Engineer: The target is an acyl carrier protein from Eubacteriales: MKEKVLEVLESIRPDVDFQKERHLIDDEILESFDVIQIVTTLMDEFDIYIDADDIEPENLNNLDAICELVERKKAEA

The starting binder is a nanobody: DVQLVESGGGLVQPGGSLRLSCAASESIAGFQFLAWYRQGPGEQRELVAVILLDGRTVYADSVKGRFTISRDNAKNMVYLLMSNLRPEDTAVYYCNRLNGKPWGQGTQVTVSS

In silico complex, binder last:
Amino acid sequence: MKEKVLEVLESIRPDVDFQKERHLIDDEILESFDVIQIVTTLMDEFDIYIDADDIEPENLNNLDAICELVERKKAEA
Amino acid sequence: DVQLVESGGGLVQPGGSLRLSCAASESIAGFQFLAWYRQGPGEQRELVAVILLDGRTVYADSVKGRFTISRDNAKNMVYLLMSNLRPEDTAVYYCNRLNGKPWGQGTQVTVSS
């Protein structure tokens, strides 16, 4: 799970250390366009649906939060 | 699969405006993400604009401030209003759901003096 999520993130922003960064959104490390590409790729890779309401800093600020979002959306499927 | 038909392209002068339309074969009222992409000659298709079901919009930096994406769920339509067009905006424009398939034929936009 976490390894696959990390691969997705690195494919979009190879310049970012996702294992180290804790506030990807709050520190503006990811732009809005990056976020959309990440969400799109996660939906495809994990066969999940991420709602517009899920796109917020609490869910996307770090690798752990993103993994928890993916797990939650898998359970909702 | 949802069928999407793009239209409204054409030849326009730099600085001009054009509105693209996208007609969907199914209701789009439940689609959380709708998008416009474009593909220039010899280039890969790139994401241009996204509109979320809640009304939020996201744009590529190259078009920010010049392009406006909108959706009309009642008419099953997605639009892209393009203003202050530049030669580098020349491309075939496609609409789709985010990561959706299949792709339509697109609509050609040519910006030339």

Where do they meet?

Analyst: At a site combining the target's nonpolar Phe33, Ile36, Met43 and Ile55 with polar residues such as Thr40 and Asp51. All three binder CDRs and some framework residues take part. Numbering runs sequentially along each chain, with no antibody scheme. The structures and effects here are all computed, and none comes from experiment.

Engineer: Round one mutates the binder with Q32H/R56M/L98Y. What do the old residues touch?

Analyst: Gln32 rests on the target's Tyr49 and Asp51, and both it and Arg56 hydrogen-bond to the target's Ala52 backbone. Leu98 lies against the target's Ile36 and Thr40. With these mutations the modelled interface deteriorates, and no reliable pose emerges. Methionine cannot replace arginine's hydrogen bonding, but any of the three could be responsible.

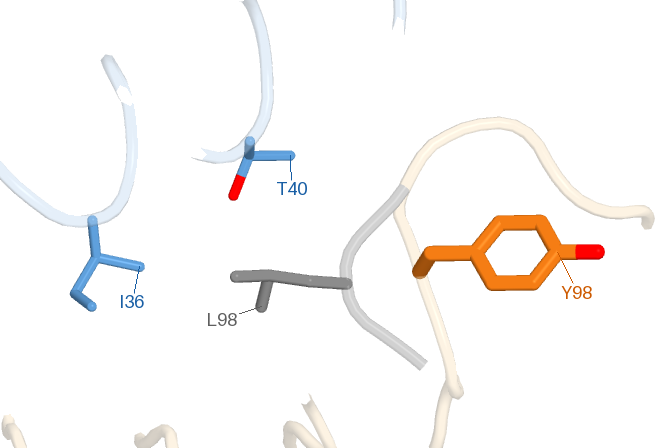
Close-up of L98Y near the target's Ile36 and Thr40, with the old side chain gray, the new one orange and target residues blue. Only one of the repeated predictions is pictured each time, with dashes for its possible hydrogen bonds; only those that persist from model to model count as bonds in the text.

Engineer: What about F31I/Q32S/V58A, again from the starting design?

Analyst: The binder's Phe31 has no steady contact, Gln32 sits as before, and Val58 in CDR2 touches the target's Ser32, Phe33 and Ile36. The modelled interface improves greatly, making this the running best. The binder's new Ser32 hydrogen-bonds to the target's Asp51, Ala58 keeps the target's Ser32 and Phe33, and Ile31 makes no steady contact. The binder's Arg56 also gains packing on Ile55, and its Lys64 a salt bridge to Glu31. Smaller side chains may allow a closer fit, though no single mutation can take the credit.

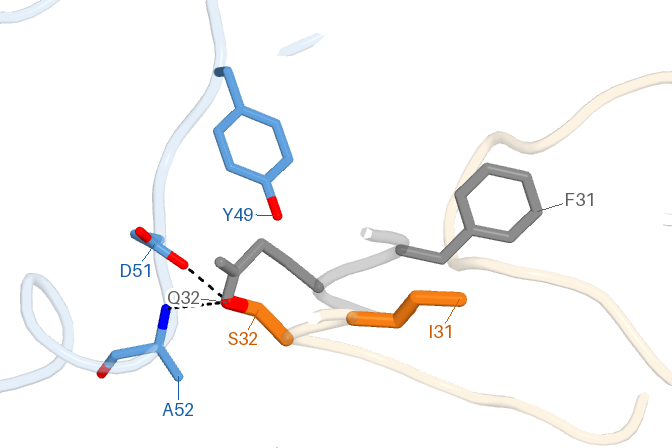
Close-up of Q32S and F31I with the target's Tyr49, Asp51 and Ala52.

Engineer: Building on that, how does R56L/L98Y/N99L fare?

Analyst: The binder's Arg56 now hydrogen-bonds to the backbone of the target's Ala52 and Ile55. In CDR3, Leu98 touches the target's Ile36 and Asn99 bonds to its Thr40 backbone. The set is predicted to be very harmful, with no dependable pose. Leucine side chains cannot donate hydrogen bonds, so two polar anchors probably disappear together.

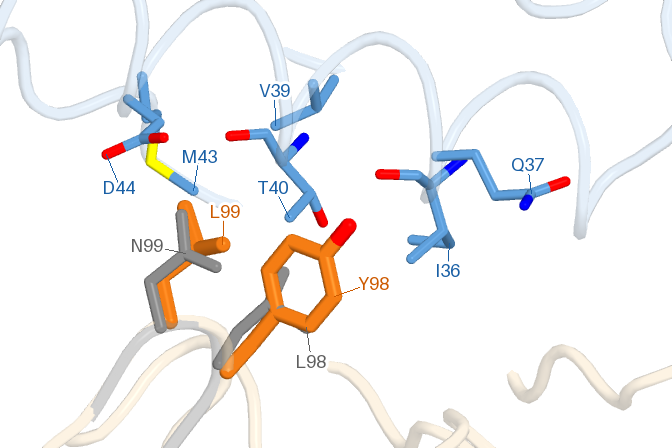
Close-up of L98Y and N99L near the target's Ile36, Thr40 and Met43.

Engineer: And F33Y/V50H/R56L?

Analyst: The binder's Phe33 in CDR1 nestles among the target's Ile36, Asp51, Ala52 and Ile55. Val50 in CDR2 also meets Ile36, and Arg56 makes its backbone bonds. This combination is expected to hurt badly, and its placement is uncertain. Polar groups may suit the greasy patch around Ile36 poorly, but the loss of Arg56 confounds that reading.

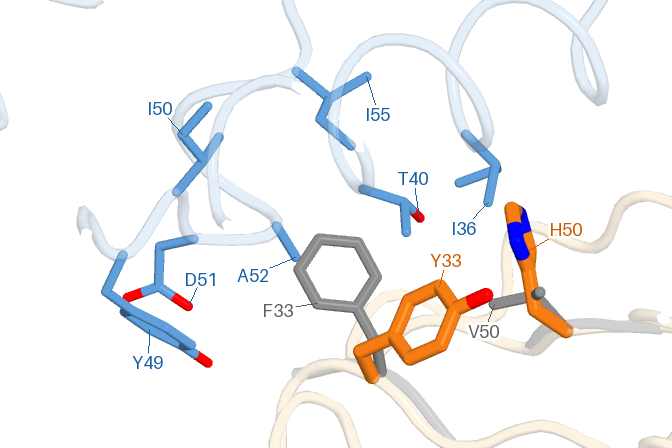
Close-up of F33Y and V50H near the target's Ile36, Ala52 and Ile55.

Engineer: What does R56S do alone?

Analyst: It replaces the arginine that bonds to the target's Ala52 and Ile55 and packs against the latter. The modelled interface deteriorates sharply, leaving no trustworthy pose. Serine can donate a hydrogen bond, but probably lacks the reach. Arginine offers both a long stem for packing and a tip with several donors for backbone carbonyls.

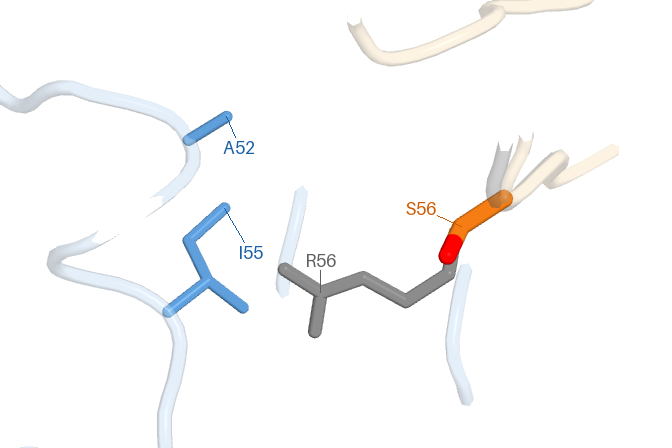
Close-up of R56S near the target's Ala52 and Ile55.

Engineer: Next is I31F/S32Q/L53N, which restores two starting residues.

Analyst: Of the three being replaced, only the binder's Ser32 has a steady partner, the target's Asp51. The mutations are predicted to be harmful. Gln32 rests on the target's Ala52 without the Asp51 bond, while Phe31 and Asn53 make no steady contact. The binder also loses Arg56's packing on Ile55 and Asn99's bond to Thr40. The longer glutamine may shift the fit, though it is not isolated here.

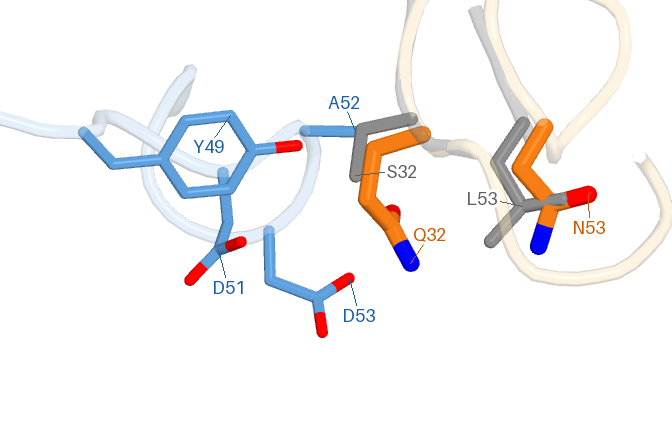
Close-up of S32Q and L53N with the target's Tyr49, Asp51 and Ala52.

Engineer: How about S32R/R56N/Y59I?

Analyst: The binder's Ser32 bonds to Asp51, its Arg56 holds Ala52 and Ile55, and its Tyr59 only grazes the target's Phe33. These mutations are expected to hurt a great deal. No convincing pose forms, plausibly because two hydrogen-bonding positions change length at once.

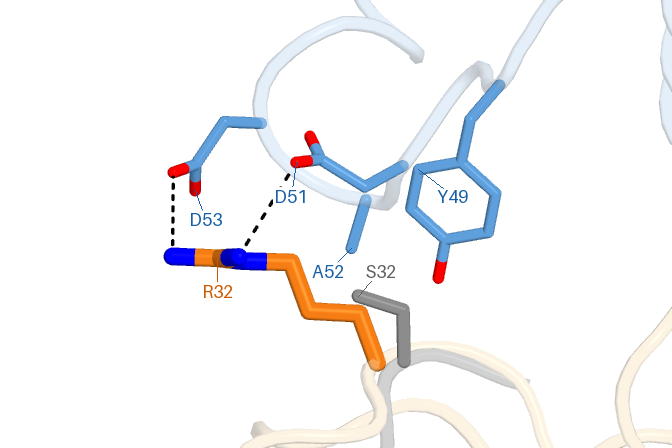
Close-up of S32R near the target's Tyr49, Asp51 and Ala52.

Engineer: And S32Y/L53F/R56S?

Analyst: That replaces the same binder serine and arginine, plus Leu53, which has no steady partner. Again the modelled interface deteriorates severely, without a reliable pose. R56S does that alone, so we learn little about the two aromatic rings.

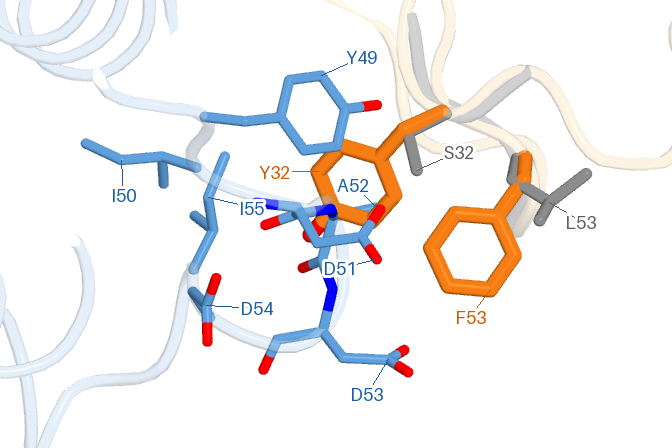
Close-up of S32Y and L53F near the target's Tyr49, Asp51 and Ala52.

Engineer: What happens with A58L?

Analyst: The binder's Ala58 sits against the target's helical Ser32 and Phe33. Leucine is predicted to be very harmful, and the binder has no clear placement. There seems to be limited room against this helix: alanine and the starting valine both give a pose, but leucine reaches farther.

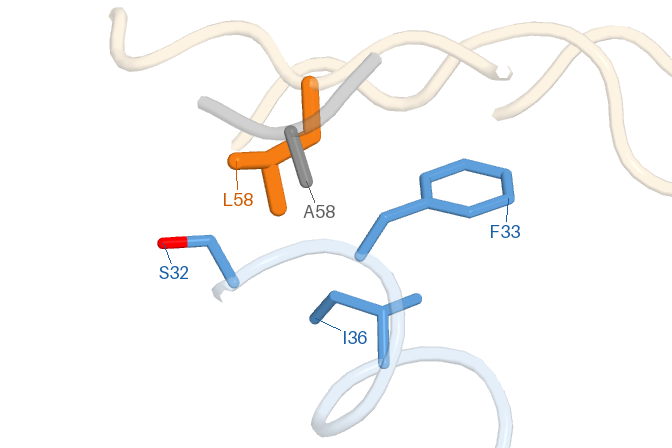
Close-up of A58L near the target's Ser32, Phe33 and Ile36.

Engineer: What about L52Y?

Analyst: The binder's Leu52, in CDR2, touches just the target's Ala52. With tyrosine the modelled interface improves, and this becomes the running best. The ring keeps Ala52 and also reaches the target's Ile36 and Ile55, so it likely covers nonpolar surface that leucine leaves open.

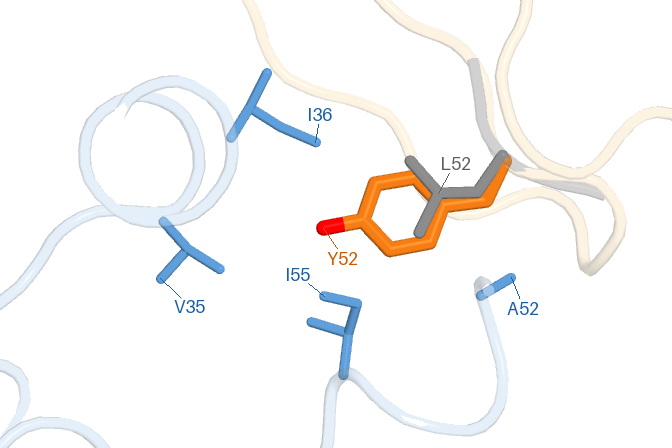
Close-up of L52Y with the target's Val35, Ile36, Ala52 and Ile55.

Engineer: With Tyr52 in place, what does F33V do?

Analyst: The binder's Phe33 contacts the target's Ile36, Asp51, Ala52 and Ile55. Valine is expected to hurt considerably, and no pose can be trusted. It is still hydrophobic, but probably too small to span the surface that the ring covers.

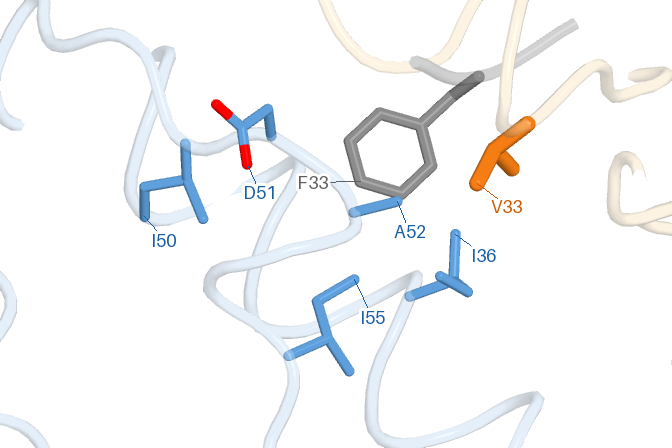
Close-up of F33V near the target's Ile36, Asp51, Ala52 and Ile55.

Engineer: Now S32R by itself, putting a positive charge near an aspartate?

Analyst: In the running best, the binder's Ser32 fits against the target's Asp51 and Ala52, hydrogen-bonding to Asp51 and the Ala52 backbone. Arginine is predicted to be highly harmful and gives no settled pose. Opposite charges help only if the geometry allows, and this spot appears too tight for so long a side chain.

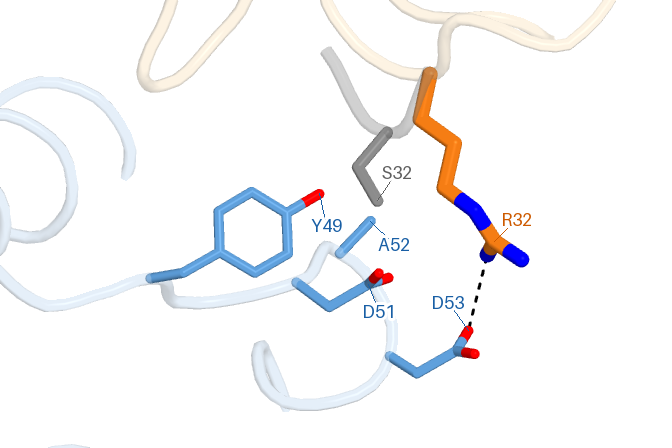
Close-up of S32R beside the target's Asp51, Ala52 and Asp53.

Engineer: And S32F?

Analyst: The same binder serine goes, with its bonds to Asp51 and Ala52. The modelled interface deteriorates markedly. The binder adopts another pose, with Phe32 against the target's Ile25 and Pro57. A bulky ring with no hydrogen-bonding group presumably cannot fit the original spot, and fresh contacts elsewhere do not compensate.

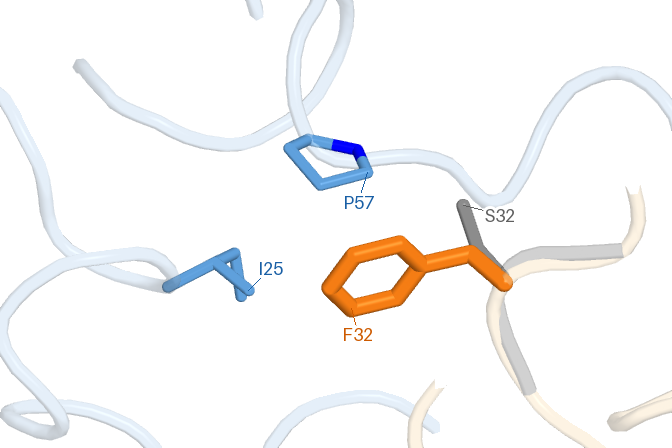
Close-up of S32F with the target's Ile25 and Pro57.

Engineer: Over in CDR3, how does L98P do?

Analyst: The binder's Leu98 leans on the target's Ile36. Proline is expected to hurt badly, with no credible pose. It has less reach and restricts the backbone, so it may both give up that packing and distort the loop carrying Asn99.

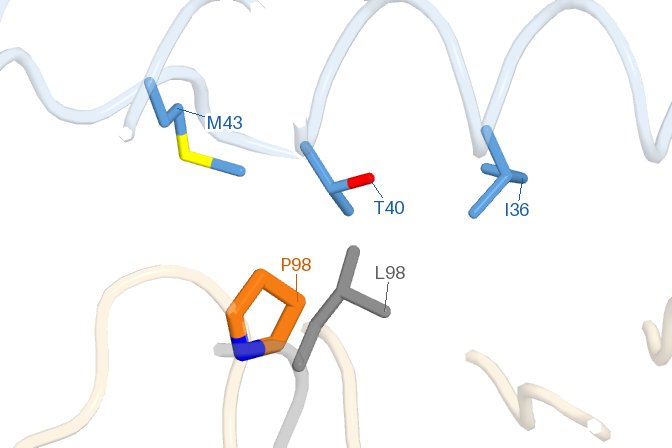
Close-up of L98P near the target's Ile36, Thr40 and Met43.

Engineer: What about Y52F, which removes just a hydroxyl?

Analyst: The binder's Tyr52 spans the target's Ile36, Ala52 and Ile55. Phenylalanine is predicted to be very harmful. It keeps only Ile36, while the binder's Ser32 loses its Ala52 backbone bond and its Val50 loses Ile36, although Asn99 gains packing on Thr40. The hydroxyl may help seat the ring, but it shows no hydrogen bond to the target, so the contacts do not fully explain so large an effect.

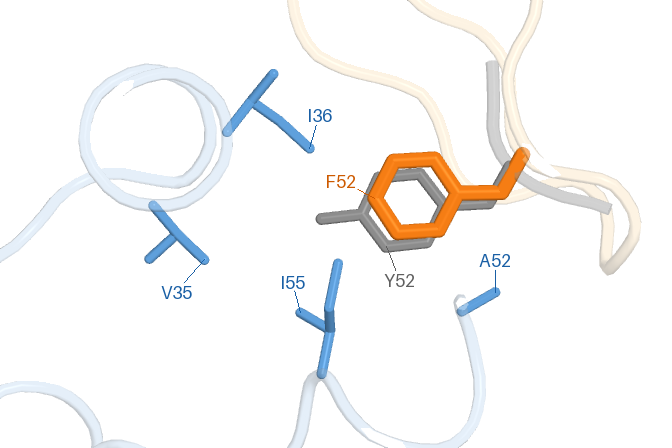
Close-up of Y52F with the target's Val35, Ile36, Ala52 and Ile55.

Engineer: How does A58L fare now that Tyr52 is present?

Analyst: The binder's Ala58 still lies against the target's Ser32 and Phe33. Once more the modelled interface deteriorates steeply and no firm pose results. The same outcome in both backgrounds supports the idea of limited room.

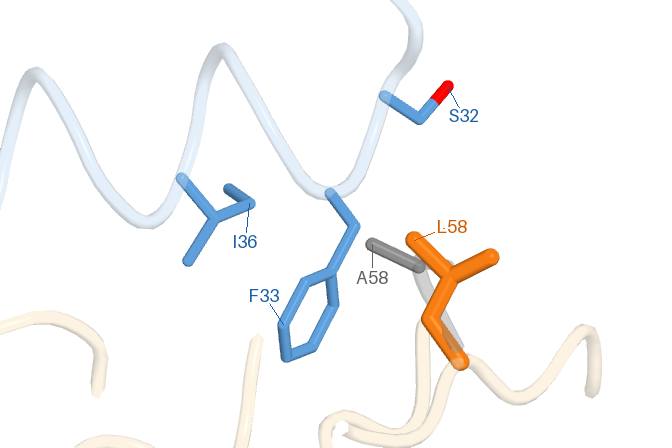
Close-up of A58L beside the target's Ser32, Phe33 and Ile36.

Engineer: And S32E/T57V/Y59F?

Analyst: The binder's Ser32 bonds to Asp51 and Ala52, while its Thr57 and Tyr59 merely brush the target's Ser32 and Phe33, respectively. The trio is expected to hurt greatly. The pose changes: Glu32 and Val57 have no steady contact, and Phe59 only skims the target's Phe33. Glutamate's length and repulsion from Asp51 are plausible causes, though the other mutations may contribute.

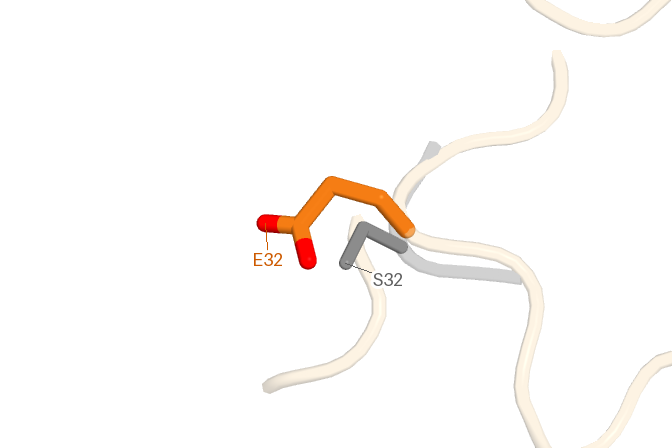
Close-up of S32E, with no target residue near enough to be drawn.

Engineer: What does L98K do?

Analyst: It replaces the binder's leucine against the target's Ile36. Lysine is predicted to be strongly harmful, leaving the pose unresolved. A charged tip probably suits that nonpolar contact poorly. Along with proline, it suggests that leucine's shape and hydrophobicity both matter.

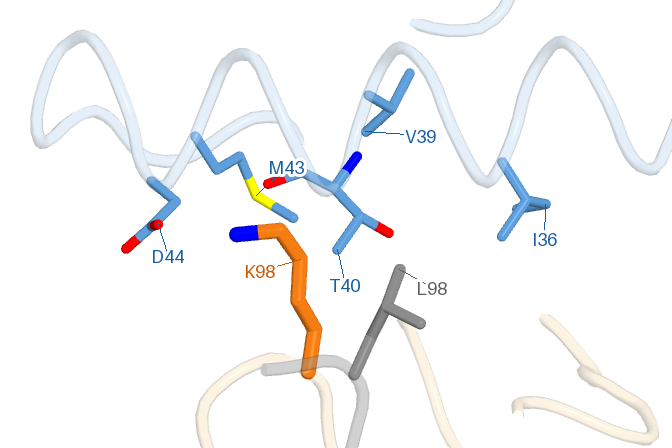
Close-up of L98K near the target's Ile36, Thr40 and Asp44.

Engineer: And N99L on its own?

Analyst: The binder's Asn99 hydrogen-bonds to the target's Thr40 backbone. With leucine the modelled interface deteriorates heavily, and no reliable pose is found. The two residues are similar in size, which points to the polar amide as the useful feature.

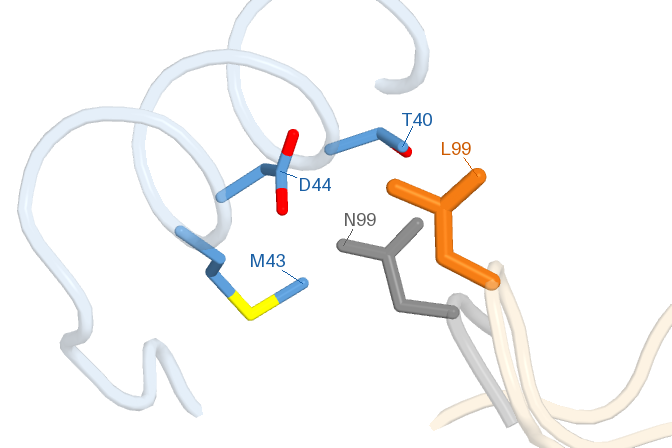
Close-up of N99L near the target's Thr40, Met43 and Asp44.

Engineer: Which design comes out best overall?

Analyst: The one carrying F31I/Q32S/L52Y/V58A: DVQLVESGGGLVQPGGSLRLSCAASESIAGISFLAWYRQGPGEQRELVAVIYLDGRTAYADSVKGRFTISRDNAKNMVYLLMSNLRPEDTAVYYCNRLNGKPWGQGTQVTVSS

Its modelled interface improves greatly over the start, although the prediction is only moderately confident.

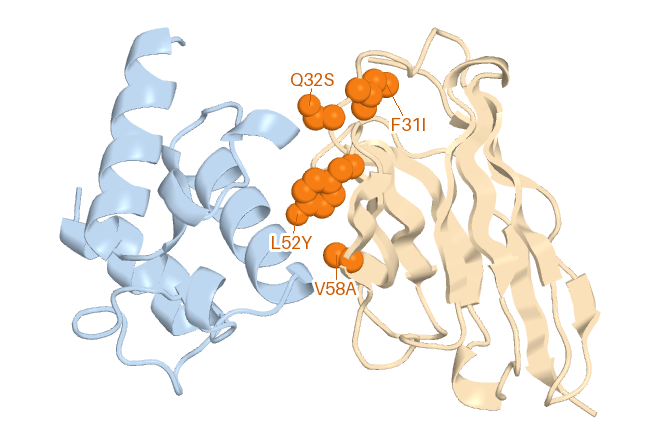
The whole final complex, with the target pale blue, the binder pale orange and side chains that differ from the start as orange spheres.

Engineer: So what does this target want from a binder?

Analyst: The predictions favor nonpolar cover over the target's Ile36, Ala52 and Ile55. The binder's Phe33 and Tyr52 supply rings there, and its Val50 and Leu98 add aliphatic contact with Ile36. Around that patch they favor hydrogen bonds from side chains of suitable length: the binder's short Ser32 to Asp51 and Ala52, its long Arg56 to the Ala52 and Ile55 backbone, and its Asn99 to the Thr40 backbone. The target's Phe33 is met by the binder's small Ala58 and framework Leu47 and Ala60. The binder's Asp61 remains near the like-charged Glu31 of the target, a pairing no round tests.

On the binder, the predictions argue against bulky or charged residues at position 32, leucine at 58, proline or lysine at 98, shrinking Phe33, removing Tyr52's hydroxyl, and giving up the hydrogen bonds of Arg56 or Asn99.